The target was UPF0235 protein COU98_01365, from bacterial candidate phyla.

Target sequence (residues cited without a prefix): MRIFVTAKPDAKQEKIERIDENHFIVWVKEPPIKGKANQAIIKALADFFNLPKSAIQIISGFTSKQKTVEIKCFKMENK

Starting antibody Fv (heavy chain H: and light chain L:, each numbered sequentially): VH: EVKLEESGGGLVQPGGSLKLSCAASGFPFIYSHLSWVRQTPDKRLELVAATEPMDGNIYYPDSVKGRFTISRDRAKNTLYLQMSSLKSEDTAMYYCTRAVNLLTMAFAYWGQGTLVTVSA VL: DIVMTQSQKFMSTSVGDRVTVTCKASQNINNRLAWYQQKPGQSPKGLIYSATSRHSGVPDRFIGSGSGTDFTLTISNVQSGDLAEYFCQQGLTAPLTFGAGTKLELK

Backbone model:
Amino acid sequence: MRIFVTAKPDAKQEKIERIDENHFIVWVKEPPIKGKANQAIIKALADFFNLPKSAIQIISGFTSKQKTVEIKCFKMENK
Amino acid sequence: EVKLEESGGGLVQPGGSLKLSCAASGFPFIYSHLSWVRQTPDKRLELVAATEPMDGNIYYPDSVKGRFTISRDRAKNTLYLQMSSLKSEDTAMYYCTRAVNLLTMAFAYWGQGTLVTVSA
Amino acid sequence: DIVMTQSQKFMSTSVGDRVTVTCKASQNINNRLAWYQQKPGQSPKGLIYSATSRHSGVPDRFIGSGSGTDFTLTISNVQSGDLAEYFCQQGLTAPLTFGAGTKLELK
């Protein structure tokens, strides 16, 4: 499952806001330095979805405020 | 608070049709694994339809495939089960369910159920 | 299909006892095992997911254990409200399948 994330690093408080079905704004306290903000975004999304951090992967926008994030979902194995 | 509320059950003749509804609230509707699970008179539980988050893949077991259709109405936060070509074996309590999370197919939340009776 | 076997259909107990409900999978399901409680006239209720994890609001006297093919639900200090039917379910692969249930009855 893919979502779009608008990152707000260096925030006073951590927050997640859903603006529509597949777009989230994520505020994190960490600076946008050396992947610190990205790791905080992953943790915040994992907590929000009640998932391990390994289920959350940034797939594009690593250095951008606009990110595409992949979230692992259970897949029904049938054909 | 997660709420699931089924409706639309009733008495139908073999070969008939019925549409079940499940009104949902208290959770992100489109980001959930949602399912219909039935309990037959002998208390056996069977998954009869499931839909992935974001209107992804849909699953039906062979026992209902081609006869049942699951769908979501995102505007109304409502899950449906359209049933057709009903058989006496379809007599059951039908539950709307939501999985515990996106990775784990354990049915954490159940509605009160709606009874479907298929009888001549 | 993965067959989930609950070998005891009925189990008798007394308030304050410790009981163990068993569930066996026909093949390895890792930790993808859930337990449900159903009281008379009620819907099933999630108790345990991922073999050992309690859902919110489930008392800690409900203990899930096992992995692979052999799983148990242990209920310590049985209360009168625990007299119900208990079902296991595998969540590894479709079709997702349930055990036939174990009814816990008062002696």

Nothing here rests on measurement; every structure and every effect on binding was predicted.

## Step 1: H:p.Tyr31Phe

All told, the H:p.Tyr31Phe variant was predicted to bind the target more strongly than the starting design. In CDR-H1, H:Tyr31 had lain against Met1, Arg18, Glu21, Phe24 and Phe49 and hydrogen-bonded to the backbone of Glu21 and Asn22. Phenylalanine gave up those bonds but reached Ile3, while H:Ile30 took over the Glu21 contact. Fuller nonpolar packing may have outweighed the lost bonds. This variant became the parent sequence.

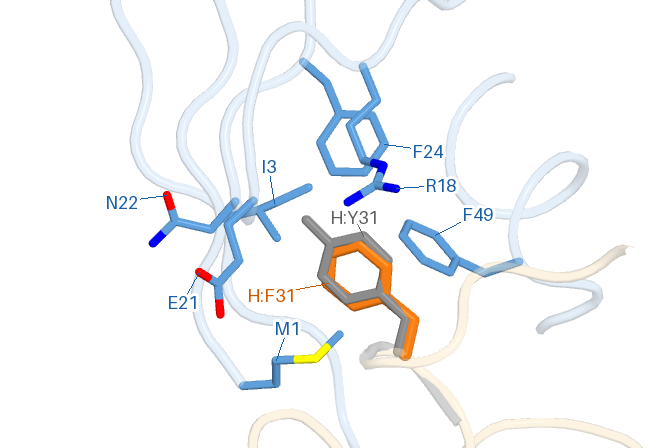
H:p.Tyr31Phe among Met1, Ile3, Phe24 and Phe49, with the old side chain gray, the new one orange and target residues blue. The close-ups each come from a single predicted structure, whose polar contacts are dashed; the text goes by what most predictions agree on, which may be fewer bonds.

## Step 2: L:p.Tyr49Glu

In terms of predicted binding, L:p.Tyr49Glu made the binder far inferior to the parent sequence. The framework tyrosine had only grazed Asn50, and glutamate made no lasting contact. However, H:Asn101 lost its hold on Asn50 and Leu51, which new contacts at Phe74 and Met76 did not offset. The tyrosine may therefore have served to position CDR-H3, and it was retained.

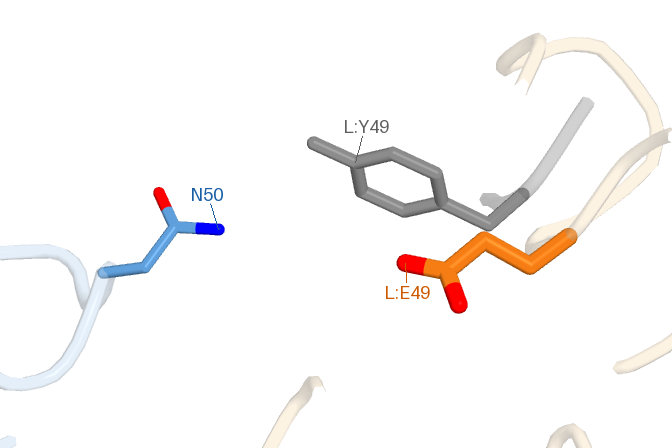
L:p.Tyr49Glu near the target's Asn50.

## Step 3: H:p.Phe31Ala

The H:p.Phe31Ala variant was modelled as binding less tightly than the parent sequence. Alanine still met Met1 but fell short of Ile3, Arg18, Phe24 and Phe49. A methyl group probably left this largely hydrophobic pocket underfilled, and phenylalanine stayed.

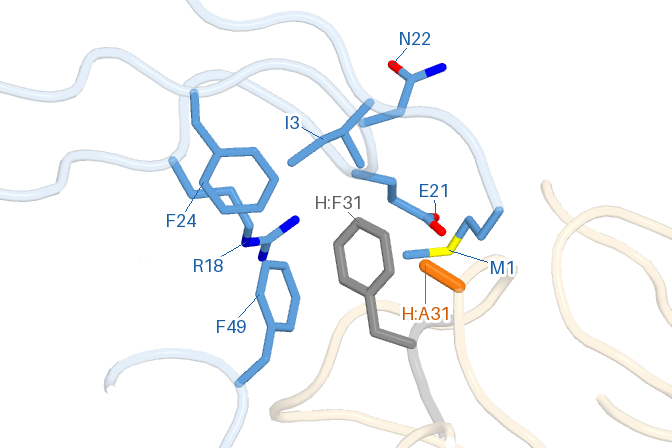
H:p.Phe31Ala shown with Met1, Ile3, Arg18, Phe24 and Phe49.

## Step 4: H:p.Pro28Ile and L:p.Ala94Val

Swapped into the parent sequence, H:p.Pro28Ile and L:p.Ala94Val boosted predicted binding. H:Pro28 had lacked a steady partner, whereas isoleucine rested against Arg18 and Phe48. In CDR-L3, valine turned a glancing approach to Met76 into close packing. H:Glu52 also gained Met76, while L:Leu96 left it and H:Phe31 left Arg18. Added nonpolar surface plausibly helped, though neither substitution was tested alone. Both were carried forward.

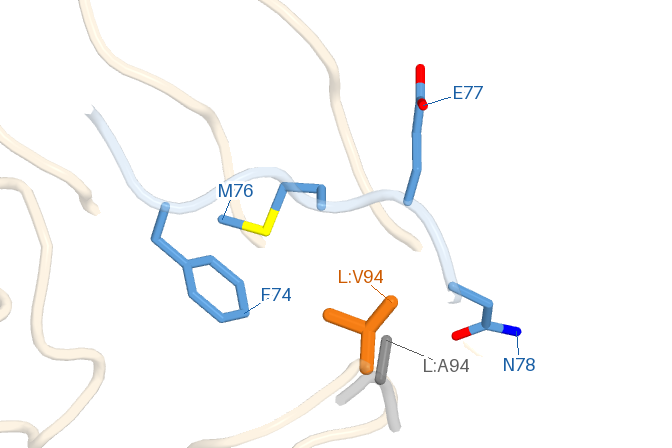
L:p.Ala94Val beside Phe74, Met76, Glu77 and Asn78.

## Step 5: H:p.Asn101Tyr and H:p.Leu103Val

Carrying H:p.Asn101Tyr and H:p.Leu103Val, the binder formed a much weaker predicted interaction than the parent sequence. In CDR-H3, H:Asn101 had hydrogen-bonded to the Asn50 backbone and touched Leu51; tyrosine merely brushed Asn50. The shorter H:Val103 kept Lys72 but lost Pro52 and Cys73. The loop thus shed both a polar anchor and packing, either of which could have mattered. Neither substitution was kept.

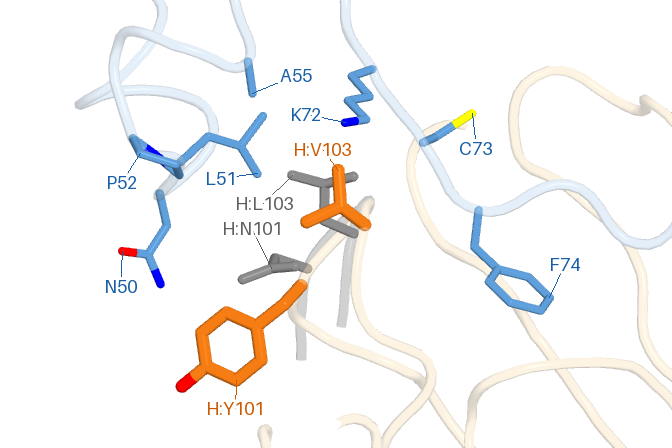
H:p.Asn101Tyr and H:p.Leu103Val with Asn50, Leu51, Pro52, Lys72 and Cys73.

## Step 6: L:p.Leu92Ile

Computationally, the binder carrying L:p.Leu92Ile bound comparably to the parent sequence. Either isomer at this CDR-L3 position only skimmed Phe74, so moving the branch point presumably changed little at the interface. The parent sequence stood.

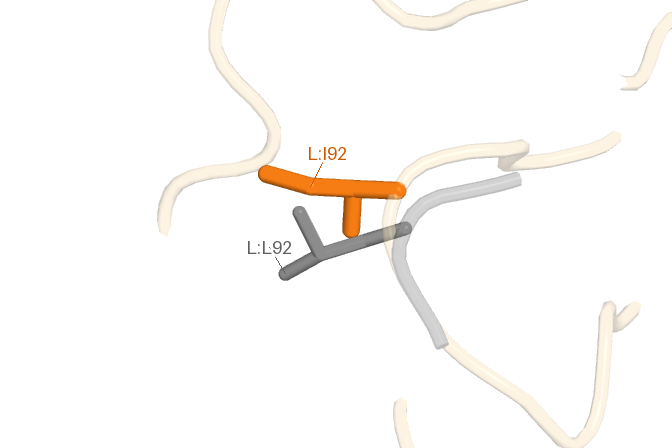
L:p.Leu92Ile, with no target residue near enough to be drawn.

## Step 7: H:p.Leu102Phe

Overall, the H:p.Leu102Phe variant was predicted to bind more weakly than the parent sequence. Leucine in CDR-H3 had nestled against Phe49, Leu51 and Cys73, with a main-chain hydrogen bond to the Phe74 backbone. Phenylalanine preserved all of this and added Met1 and Ile71, so the contacts did not explain the decline. The rigid ring may have crowded the site. Leucine was retained.

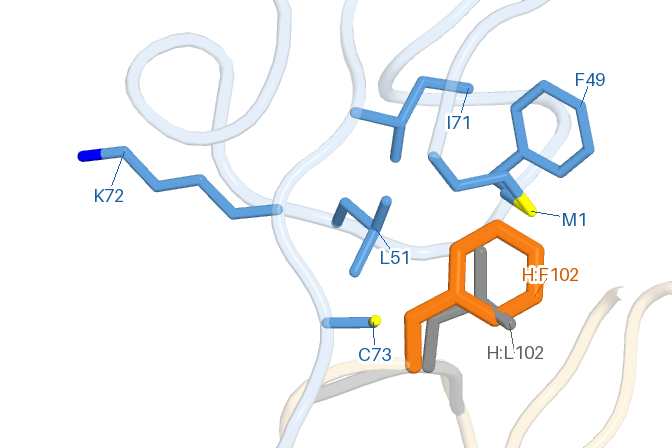
H:p.Leu102Phe among Met1, Phe49, Leu51, Ile71 and Cys73.

## Step 8: H:p.Ile30Asp and H:p.Met54Phe

For binding the target, H:p.Ile30Asp with H:p.Met54Phe was computed to be superior to the parent sequence. H:Ile30 had leaned on Glu21, whereas aspartate formed a salt bridge with Arg18. In CDR-H2, H:Phe54 lay against Glu21 where methionine had met Met1, and H:Pro53 picked up Met1. The new charge pair offered a likely reason, but its share could not be separated from the repacking. Both substitutions entered the parent sequence.

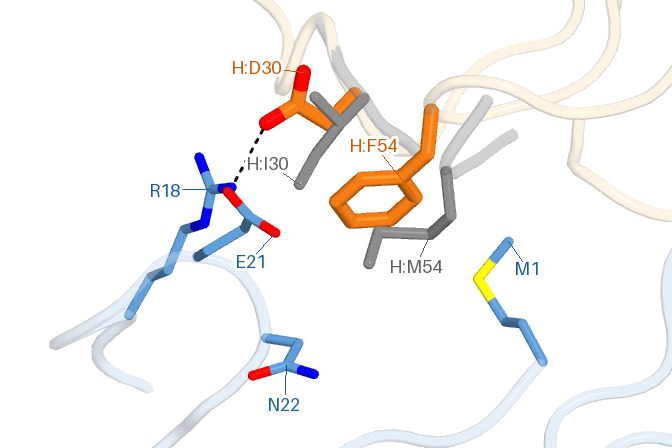
H:p.Ile30Asp and H:p.Met54Phe with Met1, Arg18, Glu21 and Asn22.

## Step 9: H:p.Ile28Glu and H:p.Met105Trp

The variant with H:p.Ile28Glu and H:p.Met105Trp was expected to bind less tightly than the parent sequence. Glutamate formed a salt bridge with Arg18 and kept Phe48 but lost Phe24. Tryptophan extended from Phe74 to Met76, while H:His33 lost Phe74, H:Ala50 lost Met76, and H:Glu52 lost its bond to the Met76 backbone. Another acid at Arg18 may have added little, or the indole may have displaced its neighbours. The pair was set aside.

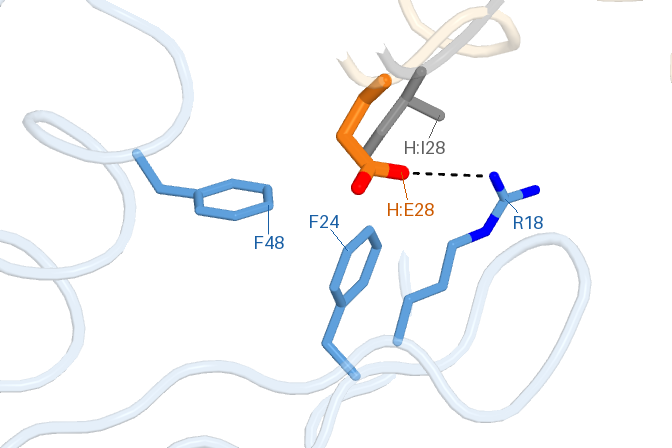
H:p.Ile28Glu beside Arg18, Phe24 and Phe48.

## Step 10: H:p.Phe54Leu and H:p.Leu103Phe

Introduced into the parent sequence, H:p.Phe54Leu and H:p.Leu103Phe impaired modelled binding. H:Leu54 still met Glu21, and H:Phe103 still met Lys72 and Cys73. Elsewhere, packing against Arg18 passed from H:Ile28 to H:Phe31, and H:Pro53 reached Cys73. These shifts gave no clear explanation, and neither substitution was adopted.

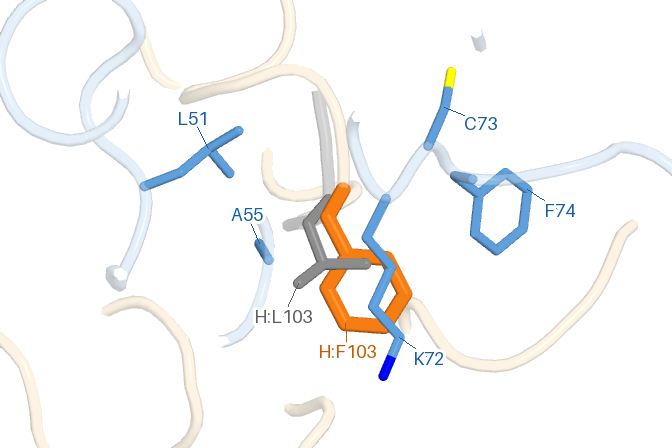
H:p.Leu103Phe with Leu51, Ala55, Lys72, Cys73 and Phe74.

## Step 11: H:p.Glu52Asp

With H:p.Glu52Asp, the computed interaction was weaker than that of the parent sequence. The CDR-H2 glutamate had formed a salt bridge with Lys75 and a hydrogen bond to the Met76 backbone. Aspartate made neither, although it still touched Met76. Since the charge was unchanged, the missing methylene probably left the carboxylate out of reach. Glutamate stayed.

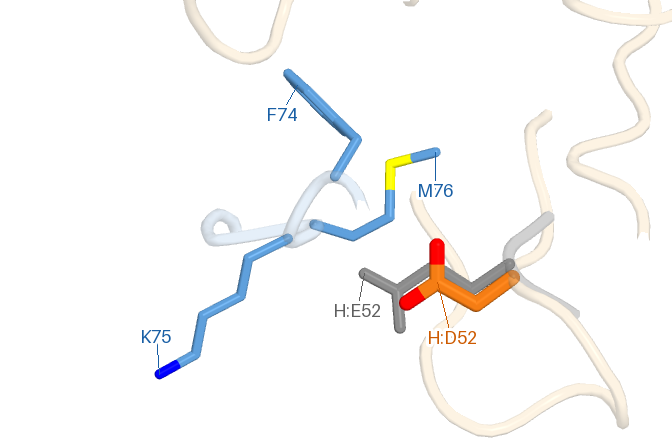
H:p.Glu52Asp alongside Phe74, Lys75 and Met76.

## Step 12: H:p.His33Thr and H:p.Leu102Pro

In the computation, the binder carrying H:p.His33Thr and H:p.Leu102Pro bound very unfavorably compared with the parent sequence. The H:His33 ring had rested on Phe74, whereas threonine only grazed Met76; L:Val94 also lost Met76. H:Pro102 kept leucine's contacts with Met1, Leu51 and Cys73, and even the backbone bond to Phe74. Lost ring packing was one possible cause and strain from proline another. Both substitutions were dropped.

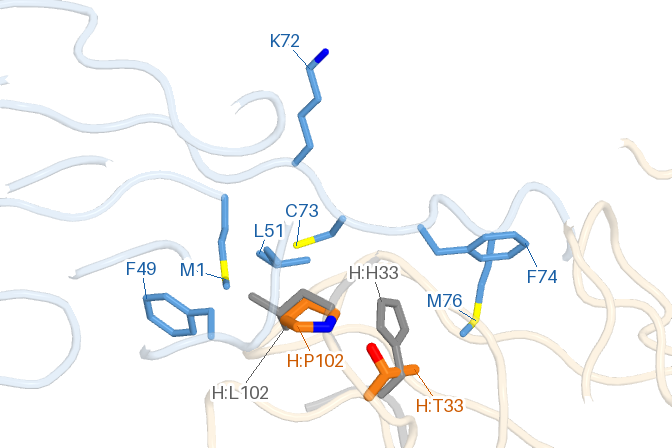
H:p.His33Thr and H:p.Leu102Pro with Met1, Leu51, Cys73, Phe74 and Met76.

## Step 13: H:p.Phe31Tyr and L:p.Thr93Gln

All told, the variant with H:p.Phe31Tyr and L:p.Thr93Gln was predicted to bind about as strongly as the parent sequence. Tyrosine kept Met1, Ile3, Phe24 and Phe49 and added a hydrogen bond to the Glu21 backbone. L:Gln93, like threonine, scarcely reached Phe74. Unlike in the starting design, tyrosine here met Ile3, which suggested that either ring could serve when seated in the pocket. The parent sequence was unchanged.

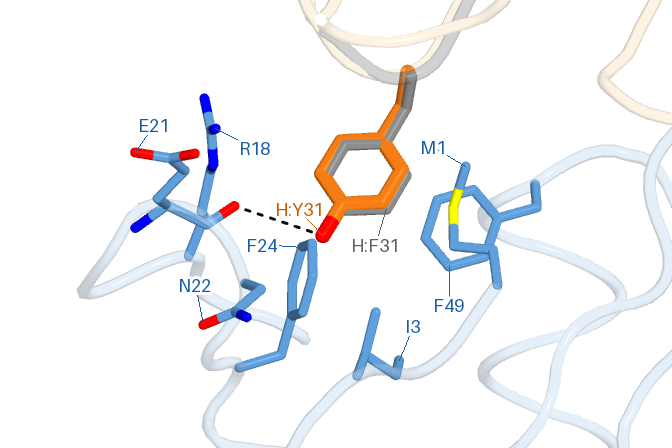
H:p.Phe31Tyr among Met1, Ile3, Glu21, Phe24 and Phe49.

## Step 14: H:p.Phe31Asp and H:p.Ala50Trp

In predicted binding, H:p.Phe31Asp and H:p.Ala50Trp left the binder far inferior to the parent sequence. Aspartate lost the ring's packing and made only marginal contact with Arg18, Phe48 and Phe49, while H:Asp55 came near the like-charged Glu21. H:Trp50 kept Met76 and gained Phe74 as H:His33 lost it. A carboxylate probably suited the hydrophobic pocket poorly, though tryptophan's bulk may have contributed. Neither was carried forward.

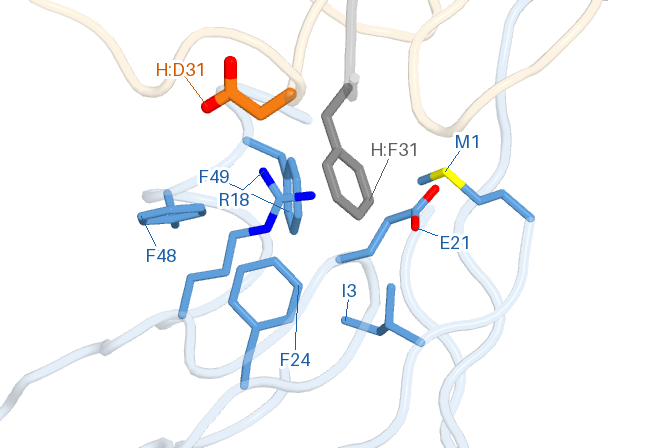
H:p.Phe31Asp shown with Met1, Ile3, Arg18, Phe24, Phe48 and Phe49.

## Step 15: H:p.Phe31Asn and H:p.Glu52Met

The variant with H:p.Phe31Asn and H:p.Glu52Met was modelled as binding much less tightly than the parent sequence. Asparagine left Met1, Ile3 and Phe24, lying against Phe48 and Phe49 and bonding to the Phe48 backbone. Methionine touched Cys73 in place of glutamate's links to Lys75 and Met76. H:Phe54 moved onto Arg18, Phe24 and Phe49, suggesting that the binder had shifted after losing both anchors. The pair was rejected.

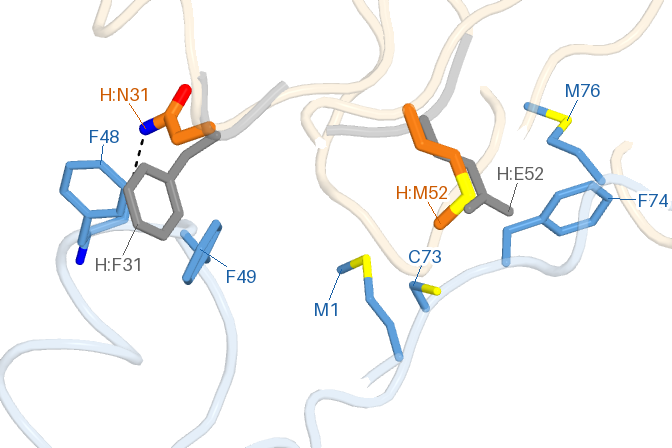
H:p.Phe31Asn and H:p.Glu52Met with Phe48, Phe49, Cys73 and Met76, the old binder overlaid on the new pose.

## What the predictions favored

The best design emerged at step 8 and carried H:p.Pro28Ile, H:p.Ile30Asp, H:p.Tyr31Phe, H:p.Met54Phe and L:p.Ala94Val. It was predicted to bind far better than the starting design, through a confidently modelled interface.

Final sequence: VH: EVKLEESGGGLVQPGGSLKLSCAASGFIFDFSHLSWVRQTPDKRLELVAATEPFDGNIYYPDSVKGRFTISRDRAKNTLYLQMSSLKSEDTAMYYCTRAVNLLTMAFAYWGQGTLVTVSA VL: DIVMTQSQKFMSTSVGDRVTVTCKASQNINNRLAWYQQKPGQSPKGLIYSATSRHSGVPDRFIGSGSGTDFTLTISNVQSGDLAEYFCQQGLTVPLTFGAGTKLELK

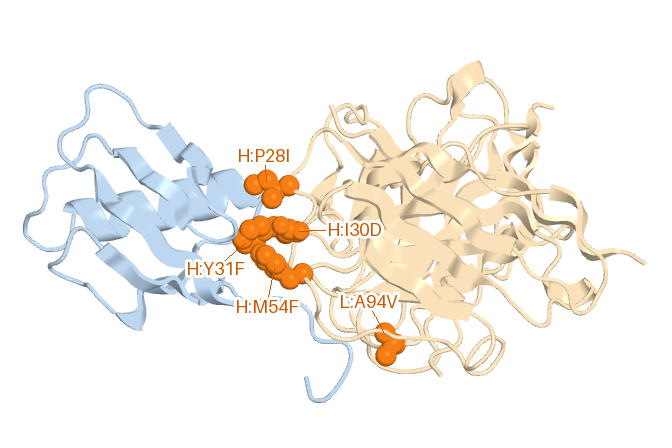
The final complex, with the target pale blue, the binder pale orange and side chains that differ from the start as orange spheres.

The predictions favored an aromatic ring at H:31, in the pocket formed by Met1, Ile3, Phe24 and Phe49. Nearby, the best design had nonpolar H:Ile28 against Phe24 and Phe48, acidic H:Asp30 paired with Arg18, and H:Phe54 against Glu21, though each was tested only in combination.

Along Lys72 to Met76, they favored the long acidic side chain of H:Glu52 for Lys75, and leucine over phenylalanine at H:102. H:Leu103 covered Lys72 and Cys73, H:His33 and H:Met105 met Phe74, and the small nonpolar H:Ala50 and L:Val94 met Met76. Polar H:Asn101 held the Asn50 backbone, apparently supported by L:Tyr49.

The predictions argued against shortening H:Glu52, placing an acid at L:49, or replacing the ring at H:31 with a small side chain. Paired substitutions that put bulky aromatics at H:50, H:101, H:103 or H:105 also fared worse, and extra contacts alone did not ensure stronger predicted binding.